Client: The target is Sigma D regulator, from Gammaproteobacteria: MLTEVKSTIDEWGNVDKMISRWLLERQELIVLYCKVDGLKQFSTQDTPISVRVQALCDVLIDYVSAGHFEVYQLLMKEAEQFDDDYHKTIDRIFPLIQQSTELALDFNDRYCSAELCEKNLEQLARDLNKLGVKMVERFDLEDQLIDTLHNCHRDMVA

The starting minibinder is: PPAQVTEEMRERALAIMARVRRSGEEPTPDEQRALLEFERVAIAEFRYAQATGQLGAALRRLR

Predicted structure:
């Protein structure tokens, strides 16, 4: 009894740390997007555009992969442990997240090297816009998953 | 219009990320608050630009 309660508290805390690390990667993704995005001029933007776009692609793929293969699995496992009825939420959200993953993979395919960036440079501005729109939508959906499958349990383990 | 991401906010976010990468230590509570504020403002600024049709004009400067 007491050991089982402590184990649940420890597991919730471990998931919370994993989510925090993942969200730090999201914040890095946003920084790298801003370094490529022409909405703001950074005073330190002397790095070639292709190098900046490659850095963005690397973190983008890491972020979406960690979502699908680590974070979403942990959230569903936690929801089962707390006996939540999460299937309606998952059925609504996951297809939309998958659409953004496909767009992220397409972006990476077009821009992941200096040669590809040069080849596709005319399309880069439009593709960055599409990526930004989809990723902001994805972040909102992911925040809904975290809130409904993890954050709501905080008071139960406190 | 919403608040805009400042150079100070971006440089603070970059500094926190570099420290975490070097040390392996988690962000402090103050650092977490700064990163979340950066994220919130950046997303709000992007959404405003999208809603007002300003994304295309800004992105043309990438050339």
């Amino acid at each position: 009894m007491l050991t089982e309660v402590k184990s649940t508290i420890d597991e919730w805390g471990n998931v919370d740390k994993m989510i925090s690390r993942w969200l730090l990667e999201r914040q890095e993704l946003i920084v790298l997007y801003c370094k490529v995005d022409g909405l703001k001029q950074f005073s330190t933007q002397d790095t070639p555009i292709s190098v900046r776009v490659q850095a963005l692609c690397d973190v983008l793929i890491d972020y979406v992969s960690a979502g699908h293969f680590e974070v979403y699995q942990l959230l569903m496992k936690e929801a089962e442990q707390f006996d939540d009825d999460y299937h309606k939420t998952i059925d609504r959200i996951f297809p939309l997240i998958q659409q953004s993953t496909e767009l992220a993979l397409d972006f990476n395919d077009r821009y992941c090297s200096a040669e590809l960036c040069e080849k596709n440079l005319e399309q880069l501005a439009r593709d960055l816009n599409k990526l930004g729109v989809k990723m902001v939508e994805r972040f909102d959906l992911e925040d809904q998953l975290i809130d409904t499958l993890h954050n709501c349990h905080r008071d139960m383990v406190a | 219009p919403p608040a805009q991401v400042t150079e100070e906010m971006r440089e603070r976010a970059l500094a926190i990320m570099a420290r975490v990468r070097r040390s392996g230590e988690e962000p402090t509570p103050d650092e977490q608050r700064a990163l979340l504020e950066f994220e919130r403002v950046a997303i709000a600024e992007f959404r405003y630009a999208q809603a007002t049709g300003q994304l295309g004009a800004a992105l043309r400067r990438l050339r």

Consultant: All the structures and binding effects discussed here are computed predictions rather than measurements.

Client: What does the first round, binder substitution M17→N, do?

Consultant: Predicted affinity falls sharply. M17, on helix 1, lies against the target's Q27, E28 and V31, whereas asparagine reaches only E28. A short polar side chain probably covers this patch poorly. The starting design remains the incumbent, the best so far.

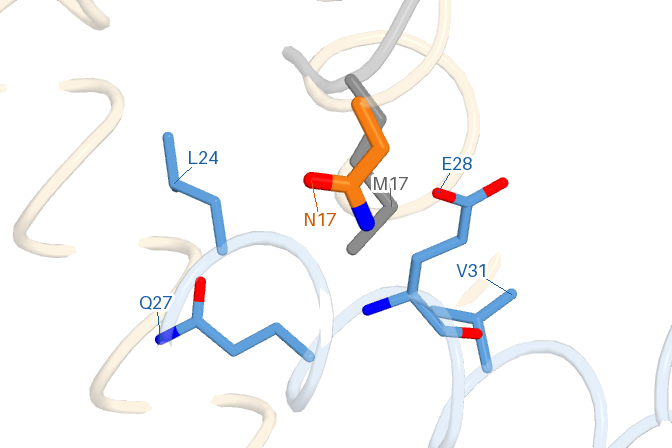
M17→N, with the old side chain gray, the new one orange, and target residues L24, Q27, E28 and V31 blue. Here and below, any dashes link polar atoms that lie close in one sampled model; only those that persist from model to model count as bonds in the text.

Client: What about Q50→V, on helix 2?

Consultant: It is expected to reduce affinity greatly. Q50 rests on the target's V133, but the valine variant cannot be placed reliably, so its contacts are unknown. Valine's shorter reach and weaker preference for helices might both matter.

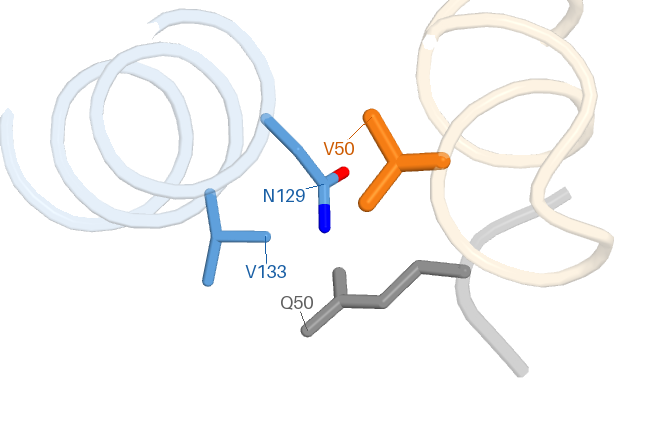
Q50→V beside target residues N129 and V133.

Client: And F46→Y together with Q50→K?

Consultant: Predicted affinity decreases steeply. F46, also on helix 2, sits among the target's Y33, G132, V133 and V136, with binder Q50 alongside. No dependable binding arrangement emerges for the variant. Adding a hydroxyl and a charge near this largely nonpolar surface may be costly, but their effects cannot be separated.

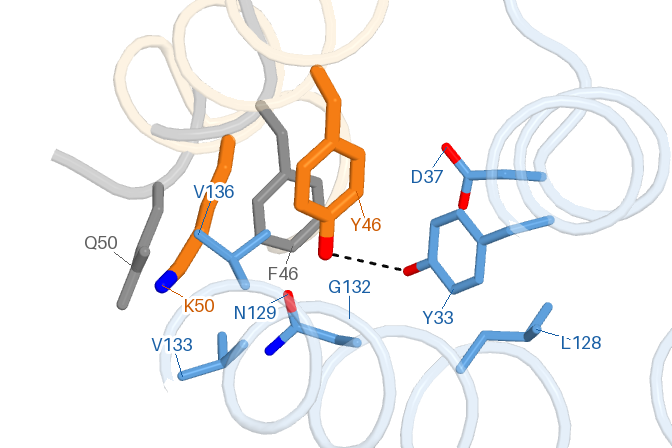
F46→Y and Q50→K with target residues including Y33, G132, V133 and V136.

Client: How do L36→N and E39→Y fare?

Consultant: Predicted affinity falls a long way. On helix 2, L36 only grazes the target's Q27, while E39 forms a salt bridge with target R26, hydrogen-bonds to Q27 and touches I30. Disrupting that network is a plausible cause, though the variant's placement is too uncertain to tell.

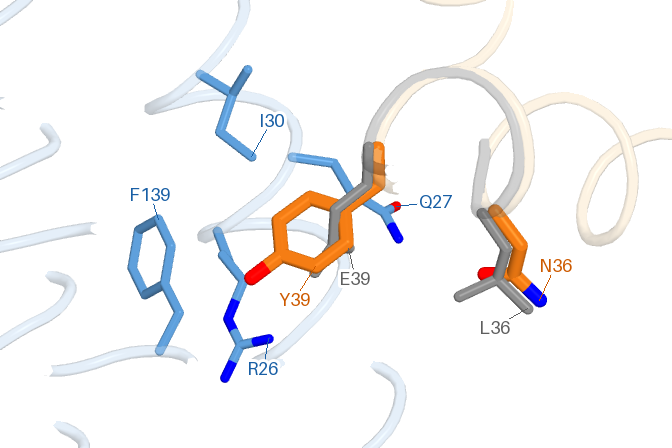
E39→Y and L36→N, laid onto the earlier design's pose, near target R26, Q27, I30 and F139.

Client: What happens with M17→F and Q50→Y?

Consultant: Predicted affinity rises, and this variant becomes the incumbent. F17 keeps methionine's contacts with target Q27, E28 and V31 and adds L24, while Y50 still meets target V133. Aromatic rings probably cover these surfaces more fully, although either substitution could be responsible. The gain comes despite binder E39 losing its salt bridge to target R26; it also loses a like-charged neighbour, target D143.

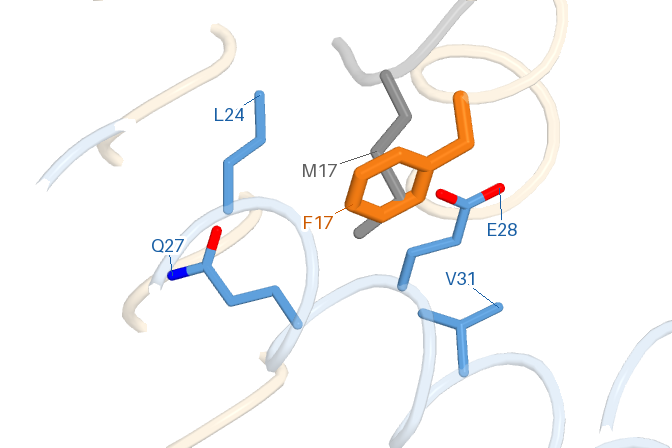
M17→F among target residues L24, Q27, E28 and V31.

Client: What does L36→D do on that background?

Consultant: It is expected to enhance affinity, so D36 joins F17 and Y50 in the incumbent. Where leucine hardly reached the target's Q27, aspartate forms a hydrogen bond, and binder Q32 gains one to the same residue. A carboxylate seems a better partner for that amide than a hydrocarbon.

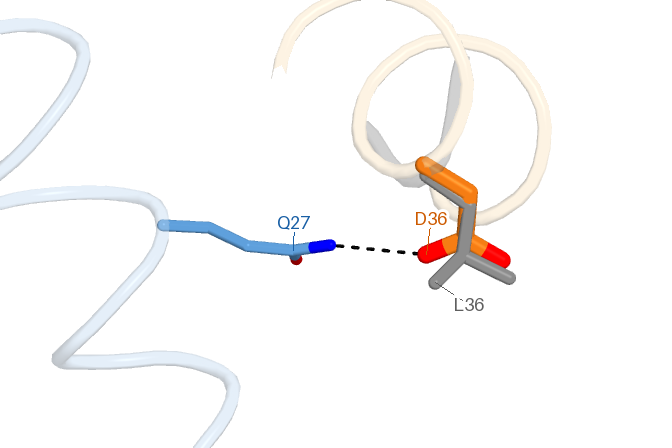
L36→D next to target residue Q27.

Client: The next round pairs F38→I with L62→F. What follows?

Consultant: A large decrease in predicted affinity. F38, on helix 2, covers the target's I30, V31 and C34, but isoleucine merely brushes V31. On helix 3, L62 touches target D37, G38 and A125, whereas phenylalanine finds no lasting contact. Both sites lose packing, so this round alone cannot divide the blame.

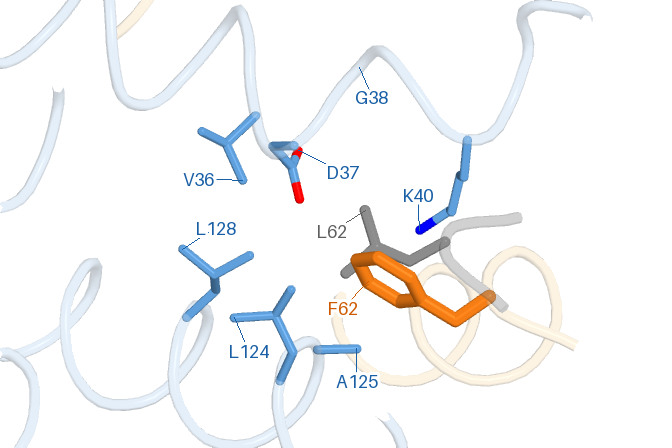
L62→F with target residues including V36, D37, G38 and A125.

Client: How about F17→H with A58→F?

Consultant: Predicted affinity falls. Histidine keeps target L24, Q27 and E28, and hydrogen-bonds to the E28 backbone, but gives up V31. On helix 3, A58 fits against target L39, while phenylalanine loses that contact and only skims target C34. Either loss of nonpolar packing could outweigh the new bond.

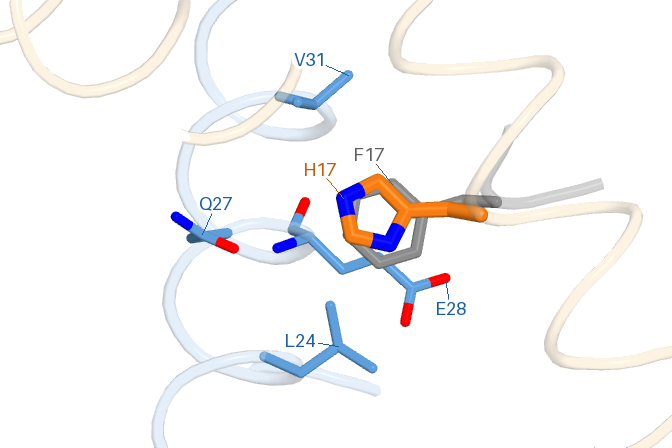
F17→H beside target residues L24, Q27, E28 and V31.

Client: And Q4→I with L59→I?

Consultant: Predicted affinity is essentially unchanged, so neither is kept. Loop residue Q4 loses its hydrogen bond to the target's K40. On helix 3, isoleucine retains leucine's contact with target A125 and adds N129. These effects may be small, or may cancel.

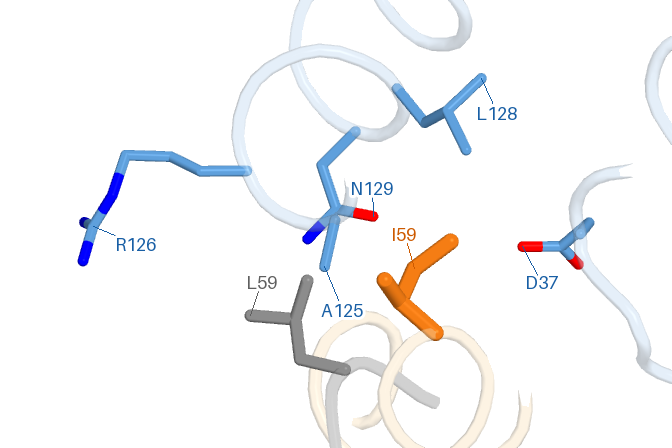
L59→I with target residues including A125, L128 and N129.

Client: What does F46→Y do by itself?

Consultant: It is expected to reduce affinity. Tyrosine touches the same target residues, Y33, G132, V133 and V136, and adds hydrogen bonds to the backbone of N129 and V133. Those contacts don't explain the decrease; perhaps burying the hydroxyl costs more than its bonds repay.

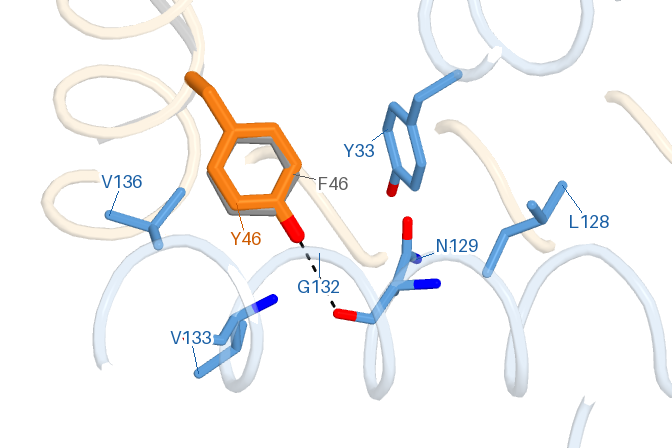
F46→Y among target residues Y33, L128, N129, G132, V133 and V136.

Client: What about the charge reversal R61→D, on helix 3?

Consultant: Predicted affinity holds level, and the incumbent stays. R61 hydrogen-bonds to the backbone of the target's G38 and L39 and leans on L39 and Q41. Aspartate makes no persistent contact, which suggests that this arginine's hold on the target loop contributes little overall.

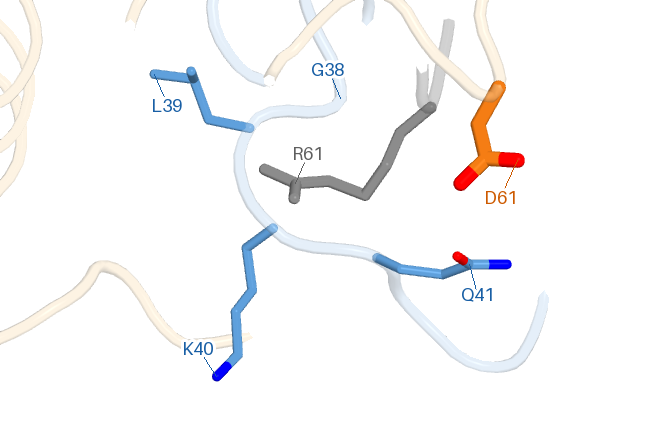
R61→D near target residues G38, L39, K40 and Q41.

Client: And I43→L, on helix 2?

Consultant: There is no appreciable change in predicted affinity, so I43 stays. Isoleucine touches the target's I30 and F139, and leucine only I30. A nonpolar side chain of similar size appears sufficient.

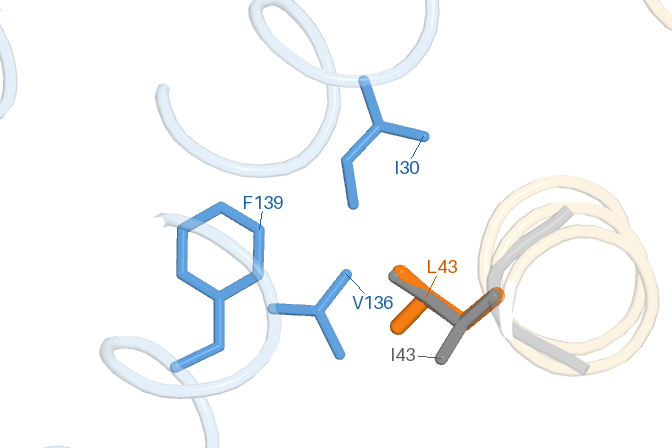
I43→L beside target residues I30, V136 and F139.

Client: How does L35→Y with E45→K turn out?

Consultant: Predicted affinity decreases sharply. On helix 2, L35 lightly touches target L24 and Q27, and E45 forms a salt bridge with target K40. Lysine would put like charges together, and tyrosine might crowd its neighbours, but without a trustworthy model of the complex both ideas are conjecture.

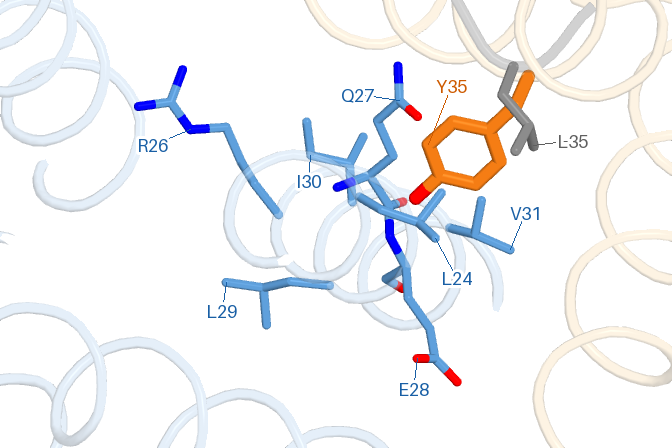
L35→Y, laid onto the earlier design's pose, with target residues including L24, Q27 and V31.

Client: What comes of Q32→V and I43→W?

Consultant: The pair is expected to reduce affinity severely. Valine cannot make Q32's side-chain hydrogen bond to target Q27, and tryptophan may be too bulky for I43's place against target I30 and F139. How this variant would sit is unresolved, so neither cause is established.

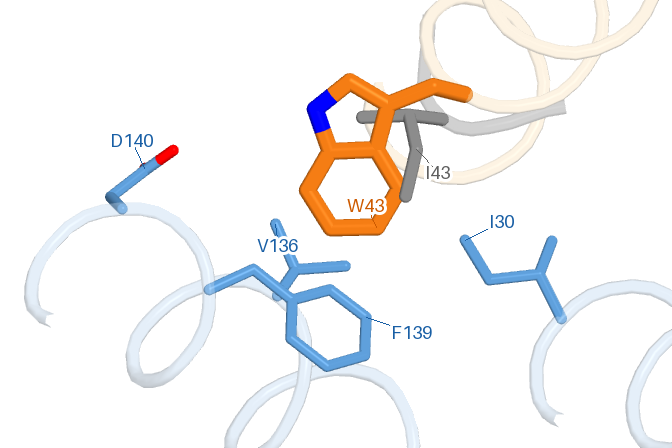
I43→W, laid onto the earlier design's pose, near target I30, V136, F139 and D140.

Client: And L62→F alone?

Consultant: Predicted affinity stays about the same, and L62 is retained. Phenylalanine keeps the contact with target D37 while losing G38 and A125. Since that is tolerated, the large loss when it accompanies F38→I probably stems from removing the binder's F38 ring.

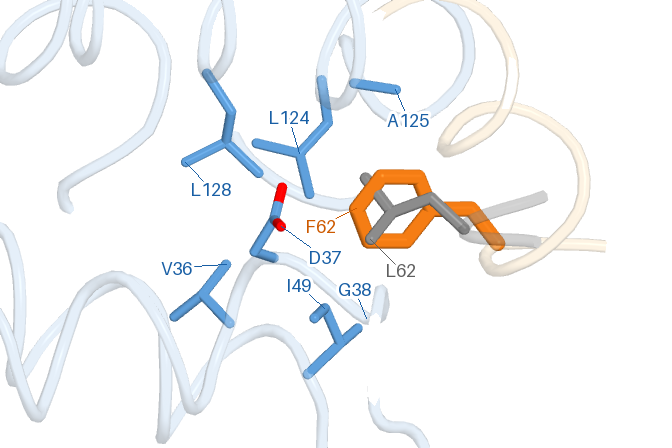
L62→F near target residues including D37, G38, I49 and A125.

Client: What do E7→I and A13→S do on helix 1?

Consultant: They leave predicted affinity much as it is, and neither is adopted. Isoleucine meets the target's F42 as glutamate does, and serine takes over alanine's contact with target V31. Both contacts seem to tolerate a change in polarity.

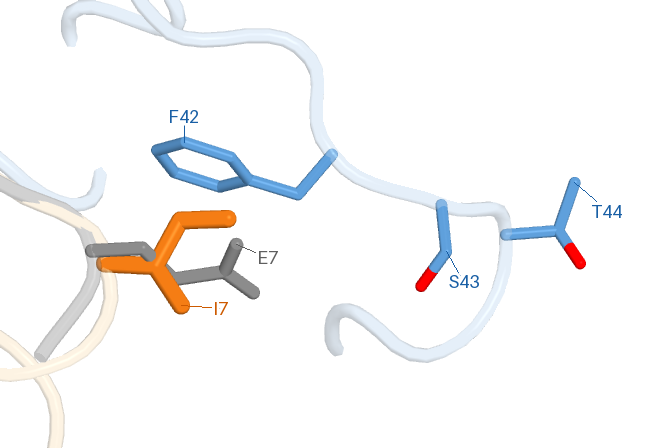
E7→I beside target residues F42, S43 and T44.

Client: What about V5→Y with R10→L?

Consultant: Predicted affinity increases, and both enter the incumbent. In the binder's opening loop, V5 touches only target K40, whereas tyrosine spreads across C34, K40 and F42. On helix 1, leucine trades R10's contact with target F42 for glancing ones with V31, C34 and K35, and binder E11 gains a salt bridge to target K35. The gain could reflect the ring's wider coverage, the removal of a positive charge near the target's lysines, or both.

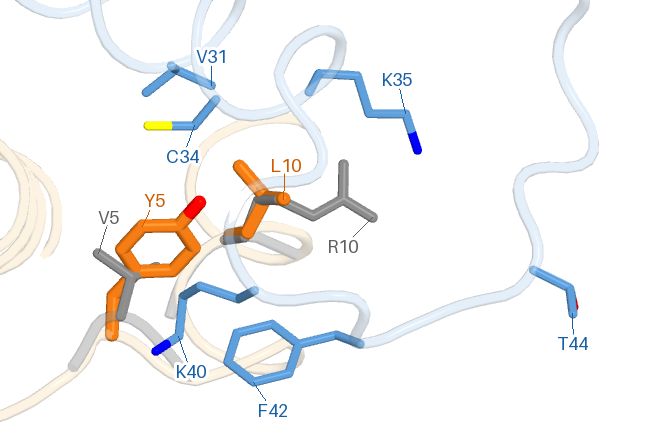
R10→L and V5→Y with target residues V31, C34, K35, K40, F42 and T44.

Client: How do R21→K and L55→F compare with that?

Consultant: Predicted affinity is about level, so the incumbent stands. Lysine preserves the salt bridge from helix 1 to target E28, and phenylalanine, on helix 3, rests on target N129 as leucine does. Each apparently does its predecessor's job.

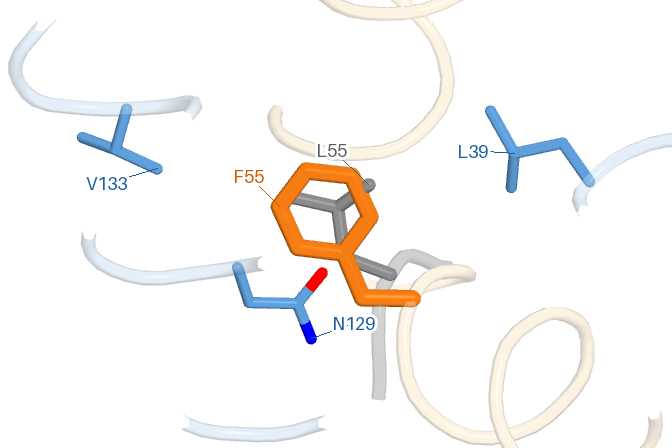
L55→F near target residues L39, N129 and V133.

Client: And Y5→V with L62→A?

Consultant: Predicted affinity hardly moves, and neither is carried forward. Valine loses target C34 and only grazes K40 and F42, while alanine gives up L62's contacts with target D37 and A125. Binder E11 loses its salt bridge, but new contacts, including binder F38 with target I30, may compensate. This hints that Y5 is dispensable once L10 is present, though the second substitution clouds the comparison.

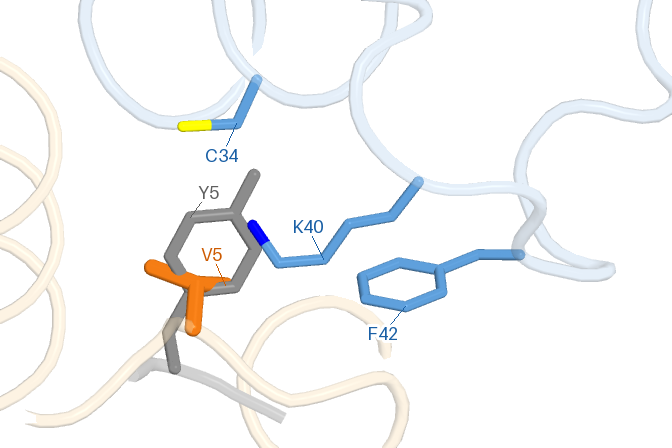
Y5→V beside target residues C34, K40 and F42.

Client: Which design ranks best overall?

Consultant: The one carrying V5→Y, R10→L, M17→F, L36→D and Q50→Y. Its predicted affinity is far above that of the start, and its interface is modelled with confidence. Its sequence is: PPAQYTEEMLERALAIFARVRRSGEEPTPDEQRALDEFERVAIAEFRYAYATGQLGAALRRLR

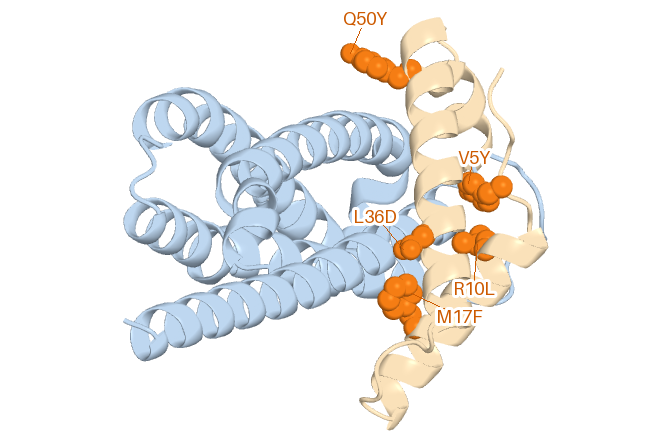
The whole final complex, with the target pale blue, the binder pale orange and the side chains that differ from the start as orange spheres.

Client: So what does this target want from a binder?

Consultant: The predictions favor aromatic rings on its helical surfaces: binder F17 over target L24 and V31, binder F38 against target V31 and C34, and binder F46 among target Y33, G132, V133 and V136. Tyrosine suits binder position 50, though its benefit is not separated from that of F17. Position 43 appears to suit a medium-sized nonpolar side chain against target I30.

Around that core, they favor polar partners for target Q27, especially binder D36, alongside Q32 and E39. The best design also keeps an acid at position 45 facing target K40 and a base at 21 facing target E28. Y5 and L10 help as a pair, while binder positions 4, 7, 13, 55, 59, 61 and 62 tolerate the alternatives tried.

The predictions disfavor asparagine at 17, valine at 50, tyrosine at 46 and probably isoleucine at 38. Paired substitutions also cast doubt on histidine at 17, lysine at 45 or 50, and large rings at 35, 39, 43 or 58. Added hydrogen bonds appear to pay at the polar edge of this interface, while its core is predicted to prefer well-fitted nonpolar packing.